# Mutations at a nanobody interface with a bacterial 8-oxo-dGTP diphosphatase

The surface that this nanobody covers on bacterial 8-oxo-dGTP diphosphatase combines a loop bearing a tryptophan and acidic residues, several strands with mixed hydrophobic and charged side chains, and the start of a helix. All structures and binding changes described here are computed predictions, and none has been checked by experiment.

Target sequence: MNTLVVTAALIAKGGRLLVAQRESKDDWGLYWEFPGGKMEEDEGPEECIKRELQEELGINVEIEGIRQAVFKRYKGFNILLLAYKCRIKDGIPRAVGCREVKWVKQEELKDLQMPPADEEIRERILQEGLWDLDVA

Starting nanobody sequence: DVQLVESGGGLVQAGGSLGLSCAASGTSFSGMLVGWYRQAPGKQREMVATSTSNGKTNYADSAKGRFTISRDNAKNTVYLQMNSLKPEDTAVYYCNYWDEAAEYVDNKYWGQGTQVTVSS

This is the structural model for those sequences.
């Protein structure tokens, strides 16, 4: 049984968290997510997150550590989602490979329509507060 | 094999209403994201409405307030009630069902589509 590794970036600035909206044509169209994606063959998780953020948002990031690991069982496969705390090293986030990007406060975050794995990450952040991401 | 059959399409006057349904066989909607997408000729397919396994709904701005998605897990059927139809709603409407992790795997299913035509 295969376990797919998926990455997500938790990027906080000024008490806000960076989220991206999927394009209407895509699976989960118009849902909001933490930027990231599936790890490809021959790359590590940190390489994956750097590649995905450049592709989706046009930014370079520095990884500050893993914040959360989410394991999900599905029929025929598993997903290991690795949520990394990241800092923008270069660039300003733009919607290059997604429909929209925005910086959201905790109140707005709780009301976003997100896929279930992202909801689990969001729930942990809401319990622990954005403060730990911004100042740690 | 999973099969999805859309029905309820047709010709309707602007301002009218139309109800679409999509019945699934070979799978269960329980635990699945279900949705309606549409595609007009020469345009990209676009999301219209989705319903998660726990019943949360999401709508495109063009559908909000006019369209309602609902699901009946016991009948393995998803519905799209379309009110206040406009000529710009003319498209082939597709239902689809995904495992909620469908982004990461090829485990998504599409119907053949049903034509909706809205005359002025």
């Amino acid at each position: 049984m295969n376990t797919l590794v998926v990455t997500a970036a938790l990027i906080a600035k000024g008490g806000r968290l960076l989220v991206a909206q999927r394009e209407s044509k895509d699976d989960w169209g118009l849902y909001w997510e933490f930027p990231g994606g599936k790890m490809e063959e021959d790359e590590g998780p940190e390489e994956c997150i750097k590649r995905e953020l450049q592709e989706e948002l046009g930014i370079n990031v520095e990884i500050e550590g893993i914040r959360q690991a989410v394991f999900k069982r599905y029929k025929g496969f598993n997903i290991l989602l690795l949520a990394y705390k990241c800092r923008i090293k270069d660039g300003i986030p733009r919607a290059v490979g997604c429909r929209e990007v925005k910086w959201v406060k905790q109140e707005e975050l709780k009301d976003l329509q997100m896929p279930p794995a992202d909801e689990e990450i969001r729930e942990r952040i809401l319990q622990e507060g954005l403060w730990d991401l911004d100042v740690a | 094999d999973v099969q999805l059959v859309e029905s309820g399409g047709g010709l309707v006057q602007a301002g009218g209403s139309l109800g679409l349904s999509c019945a699934a066989s070979g799978t269960s909607f329980s635990g699945m994201l279900v949705g309606w997408y549409r595609q007009a000729p020469g345009k990209q397919r676009e999301m219209v409405a989705t319903s998660t396994s726990n019943g949360k709904t999401n709508y495109a701005d063009s559908a909000k307030g006019r369209f309602t998605i609902s699901r009946d897990n016991a009948k393995n059927t998803v519905y799209l009630q379309m009110n206040s139809l406009k000529p710009e709603d003319t498209a082939v409407y597709y239902c689809n069902y995904w495992d909620e992790a469908a982004e990461y795997v090829d485990n998504k299913y599409w119907g053949q589509g049903t034509q909706v035509t809205v005359s002025s």

Residues are numbered sequentially along each chain, without an antibody numbering scheme. Each trial mutates the template, meaning the best design so far, and is compared with it.

## CDR3 and CDR2 contacts around the site

Trial 1 makes A101I in CDR3, and predicted affinity is about unchanged. The alanine lies against target Y74 and F77. Isoleucine keeps these contacts and reaches target I79, while binder Y37 loses contact with target K25. The extra hydrophobic surface brings no net gain, so alanine stays.

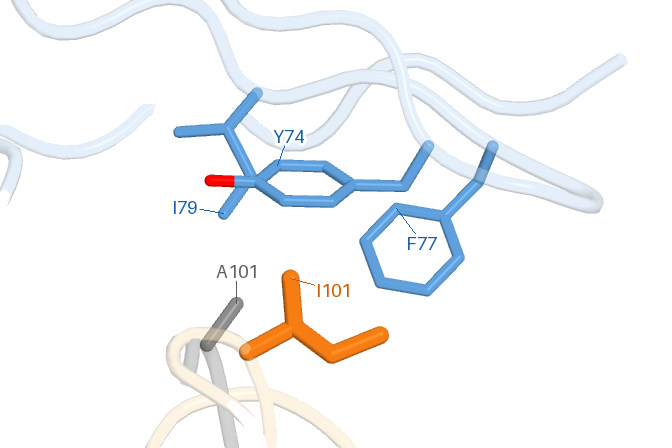
A101I is shown near target Y74, F77 and I79, with the old side chain gray, the new one orange and target residues blue. These views use one predicted model apiece and draw its polar contacts as dashes; the text goes by what most predictions agree on, which may be fewer bonds.

Trial 2, T52S in CDR2, comes out level in the prediction. Threonine rests against target W28, whereas serine has no stable partner. Binder E103 also trades its salt bridge with target R22 for contact with W28. The threonine methyl group appears dispensable, but the mutation is not adopted.

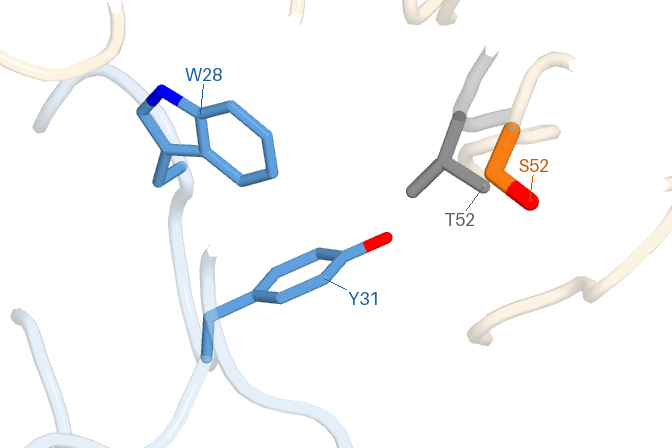
T52S is shown with target W28 and Y31.

In trial 3, K56Q in CDR2 leaves predicted binding much as it was. Lysine forms a salt bridge with target E119 but sits near the positive target R122, and glutamine only grazes target Q113 and E119. Removing an attraction and a repulsion together may balance out. The template keeps lysine.

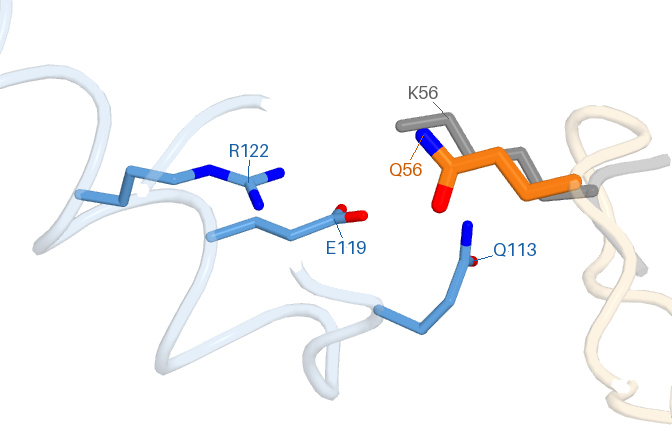
K56Q is shown with target Q113, E119 and R122.

Trial 4 introduces E100R in CDR3, and predicted affinity falls sharply. Glutamate lies against target W28 and P116, with a hydrogen bond from its backbone to W28. The variant cannot be placed reliably on the target, so a poor fit of the longer, positive side chain is only an inference. Glutamate stays.

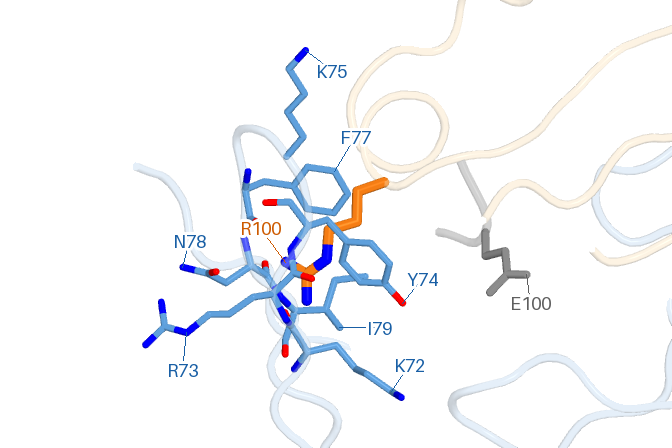
E100R, overlaid on the earlier design's pose, is shown near target K72, Y74, F77 and I79.

Trial 5 combines N58A in CDR2 with A102Y, Y104V and V105M in CDR3, and predicted binding is far weaker. In the template, binder N58 meets target Y31 and Q113, A102 brushes target D27, and V105 touches target F77. Binder Y104 lies against target V6, K38 and I79, and its backbone hydrogen-bonds to K38. The variant has no dependable modelled position, and no single mutation can be blamed. The set is discarded.

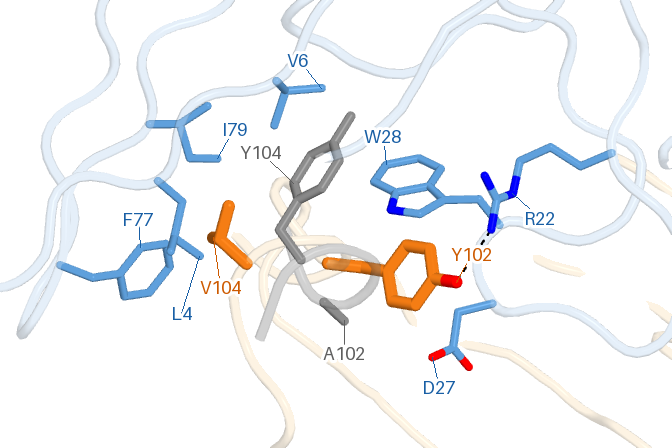
Y104V and A102Y are shown with target V6, D27, W28, F77 and I79.

## The W28 and Y31 surface and the V6 and I79 patch of the target

Trial 6, T52Y in CDR2, is predicted to destabilize the complex severely. Threonine contacts target W28, but the placement of the tyrosine variant is uncertain. Since serine is tolerated, the likely difficulty is fitting an aromatic ring beside the tryptophan. Threonine stays.

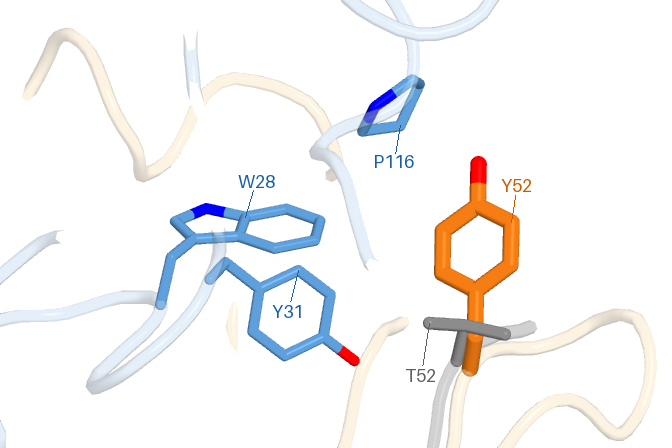
T52Y is shown with target W28, Y31 and P116.

With Y104Q in CDR3, trial 7 comes out far behind in the prediction and is set aside. No reliable binding geometry emerges. A flexible, polar glutamine is plausibly a poor substitute for a ring that covers target V6 and I79.

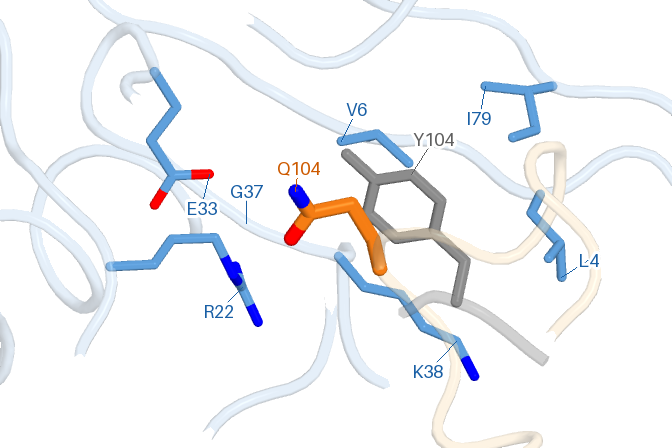
Y104Q is shown with target L4, V6, K38 and I79.

Trial 8 makes L33Y in CDR1, and predicted affinity falls. Both side chains touch target W28, but binder T50 loses its hydrogen bond and packing with target Y31. Binder Y37 loses its hydrogen bond to the target G29 backbone while gaining contact with target D26. The larger ring seems to disturb its neighbours, and leucine stays.

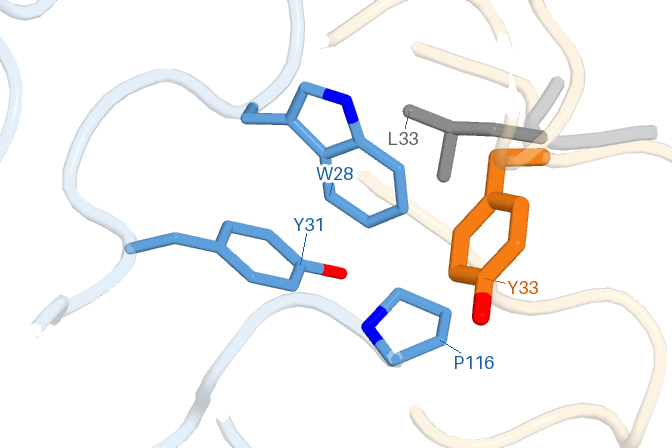
L33Y is shown with target W28, Y31 and P116.

T50F in CDR2, trial 9, is predicted to weaken binding. Threonine both touches and hydrogen-bonds to target Y31. Phenylalanine lacks the hydroxyl and needs more room, and either could matter, although the variant's position is too uncertain to tell. It is not kept.

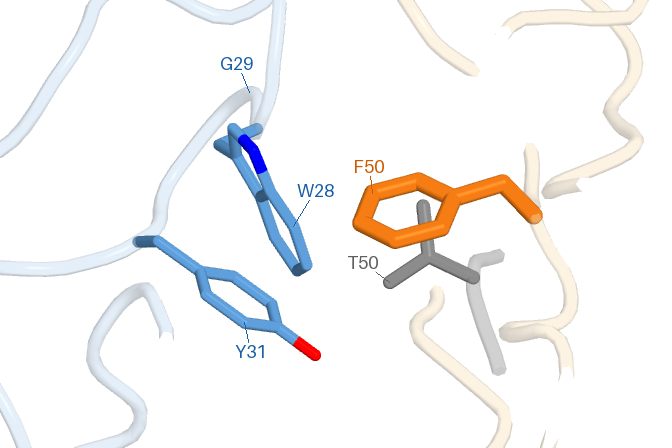
T50F is shown with target W28, G29 and Y31.

Trial 10 makes T52V in CDR2, and predicted affinity holds steady. Valine resembles threonine in shape and preserves the contact with target W28. Together with the serine and tyrosine results, this suggests that small size matters more here than a hydroxyl. The template is still the starting design.

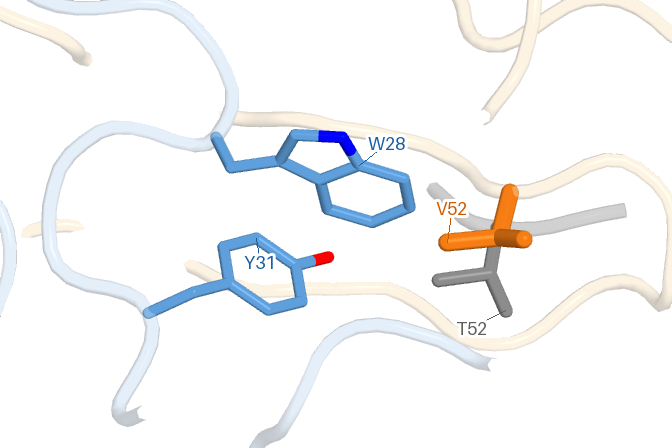
T52V is shown with target W28 and Y31.

In trial 11, Y104T in CDR3 makes predicted binding much weaker. The variant cannot be positioned with confidence, but threonine is probably too short to span target V6, K38 and I79 as tyrosine does. Like glutamine, it removes a broad aromatic surface. Tyrosine stays.

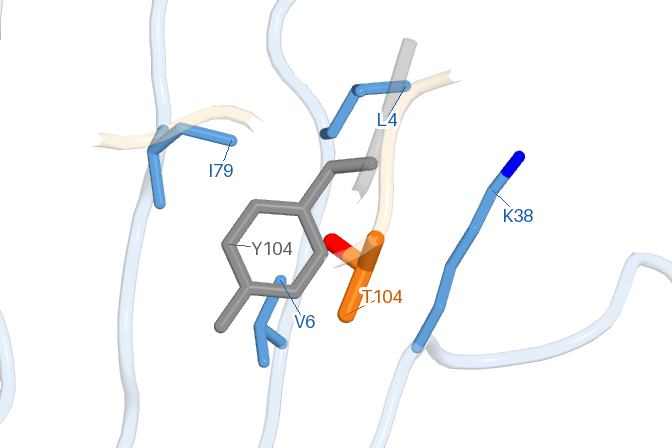
Y104T is shown with target L4, V6, K38 and I79.

## The target surfaces around E33 and L30

Trial 12 reverses a CDR3 charge with E103K, and predicted affinity rises. Glutamate pairs with target R22 but lies near the acidic target E33. Lysine forms salt bridges with target E33 and D118, at the cost of sitting near R22, which suggests that this cluster prefers a positive partner overall. The backbone of binder T57 also gains a hydrogen bond to target Q113. E103K enters the template.

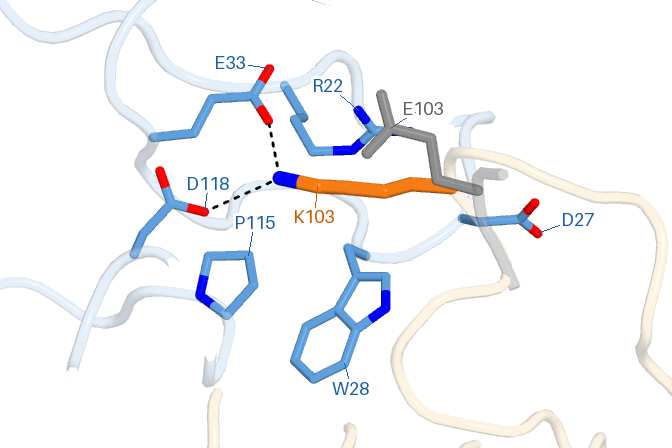
E103K is shown with target R22, W28, E33 and D118.

Trial 13, N58L in CDR2, is predicted to strengthen binding. Leucine retains the asparagine's contacts with target Y31 and Q113 and adds target L30. A nonpolar side chain probably suits this leucine and tyrosine surface better than an amide, which is costly to strip of water. N58L is carried forward.

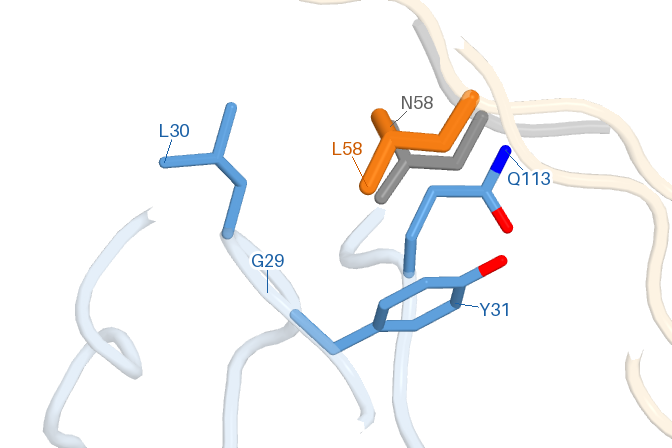
N58L is shown with target L30, Y31 and Q113.

## CDR3 between target D27 and Y74

Trial 14 combines W98N, A101S, A102S and K108S in CDR3 and comes out ahead in the prediction. Binder W98 rests against target D27 and W28, whereas N98 hydrogen-bonds to W28. Binder S108 replaces the lysine's salt bridge to target D27 with a hydrogen bond. The other serines keep the alanine contacts, S101 with target Y74 and F77 and S102 with target D27.

Nearby, binder D99 gains a backbone hydrogen bond to target W28 and contact with target Y74, and binder E100 reaches target P115. The loop may settle more closely once bulky side chains are gone, but the individual contributions are not separated. All four mutations join the template.

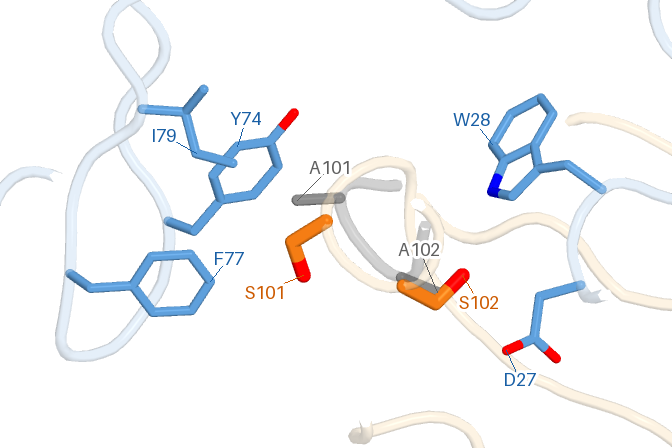
A101S and A102S are shown with target D27, W28, Y74 and F77.

Trial 15 makes D99S, S101Y, S102T and Y104H in CDR3, and predicted binding is weaker. Binder S99 keeps the backbone hydrogen bond to target W28 but loses target Y74. Binder Y101 leaves target F77, lies against target K72, Y74, P116 and A117, and hydrogen-bonds to Y74 and E120 of the target. Position 102 shifts from target D27 to I79, while H104 leaves target V6 and I79 for G36 and G37.

Elsewhere in the binder, N98 switches its hydrogen bond from target W28 to D27, Y37 gains one to the W28 backbone, and E100 loses its hold on target Y74. The new contacts apparently do not repay those displaced, though the cause cannot be assigned to one mutation. The template is retained.

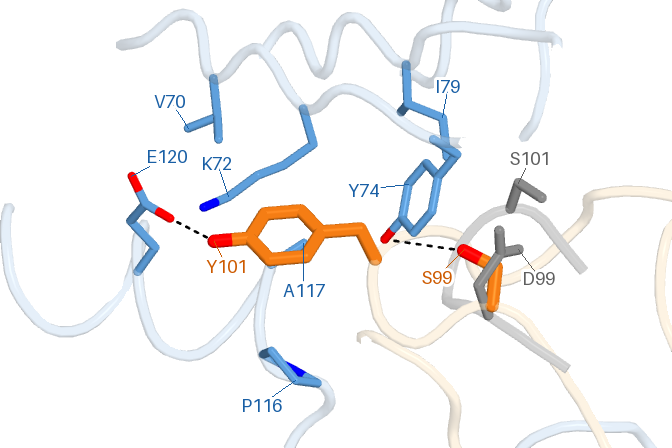
S101Y and D99S, with the old binder overlaid on the new pose, are shown near target K72, Y74, P116 and E120.

## The target segment from D27 to Y31

With L58S in CDR2, trial 16 shows a steep fall in predicted affinity. Serine still touches target Y31 and Q113 but no longer reaches target L30. Asparagine also lacks that contact and also trails leucine, supporting the inference that hydrophobic coverage of L30 matters. Leucine stays.

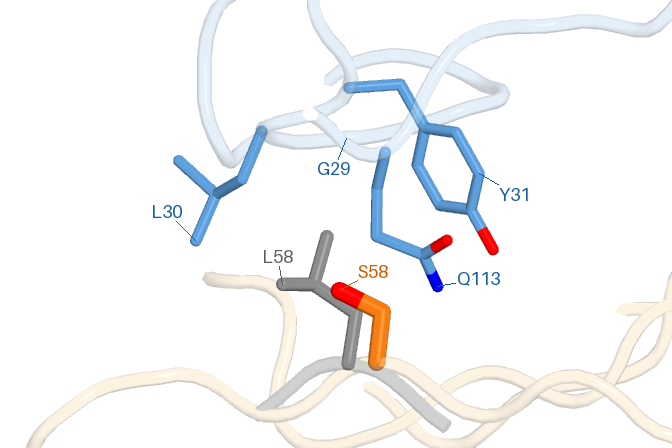
L58S is shown with target L30, Y31 and Q113.

Trial 17, S108T in CDR3, has no appreciable effect on predicted binding. Threonine keeps the hydrogen bond to target D27 and adds packing against it, while binder T50 gains packing with target Y31. Either small hydroxyl side chain seems adequate, and the template keeps serine.

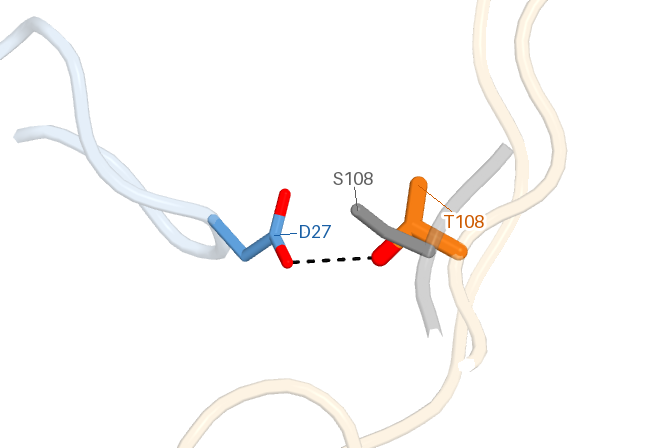
S108T is shown with target D27.

## The interface as a whole

The best design is that of trial 14, carrying N58L, W98N, A101S, A102S, E103K and K108S. Its predicted binding is far stronger than that of the starting nanobody, and its interface is modelled with confidence.

Final nanobody sequence: DVQLVESGGGLVQAGGSLGLSCAASGTSFSGMLVGWYRQAPGKQREMVATSTSNGKTLYADSAKGRFTISRDNAKNTVYLQMNSLKPEDTAVYYCNYNDESSKYVDNSYWGQGTQVTVSS

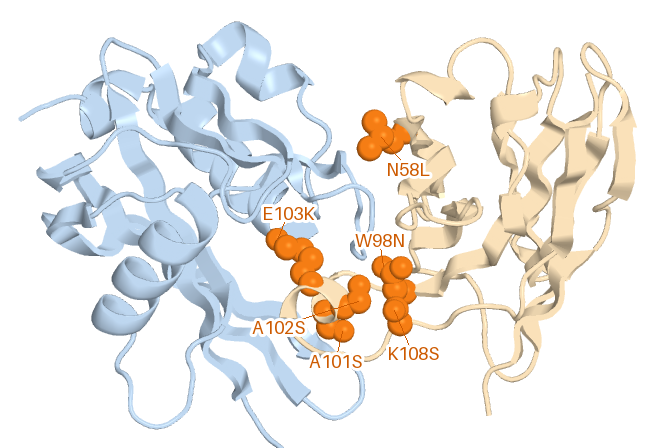
The final complex is shown with the target pale blue, the binder pale orange and side chains that differ from the start as orange spheres.

The predictions favor a binder with leucine at position 58 against target L30 and Y31, and lysine at 103 facing target E33 and D118. They favor keeping tyrosine at 104 over target V6 and I79, glutamate at 100 among target W28, Y74 and P116, and threonine at 50 for its hydrogen bond to target Y31. Small polar residues at 98, 101, 102 and 108 are favored as a group. Binder framework residues Y37, R45 and M47 hydrogen-bond to the target loop from S24 to G29, although no trial tests them.

The changes to avoid, according to the predictions, are aromatic rings at binder positions 33, 50 and 52, arginine at 100, serine at 58, and polar, nonaromatic replacements at 104. Extra contact alone, as with isoleucine at 101 or threonine at 108, brings no predicted gain. The modelled surface favors side chains that match its local charge and hydrophobicity without crowding target W28 and Y31.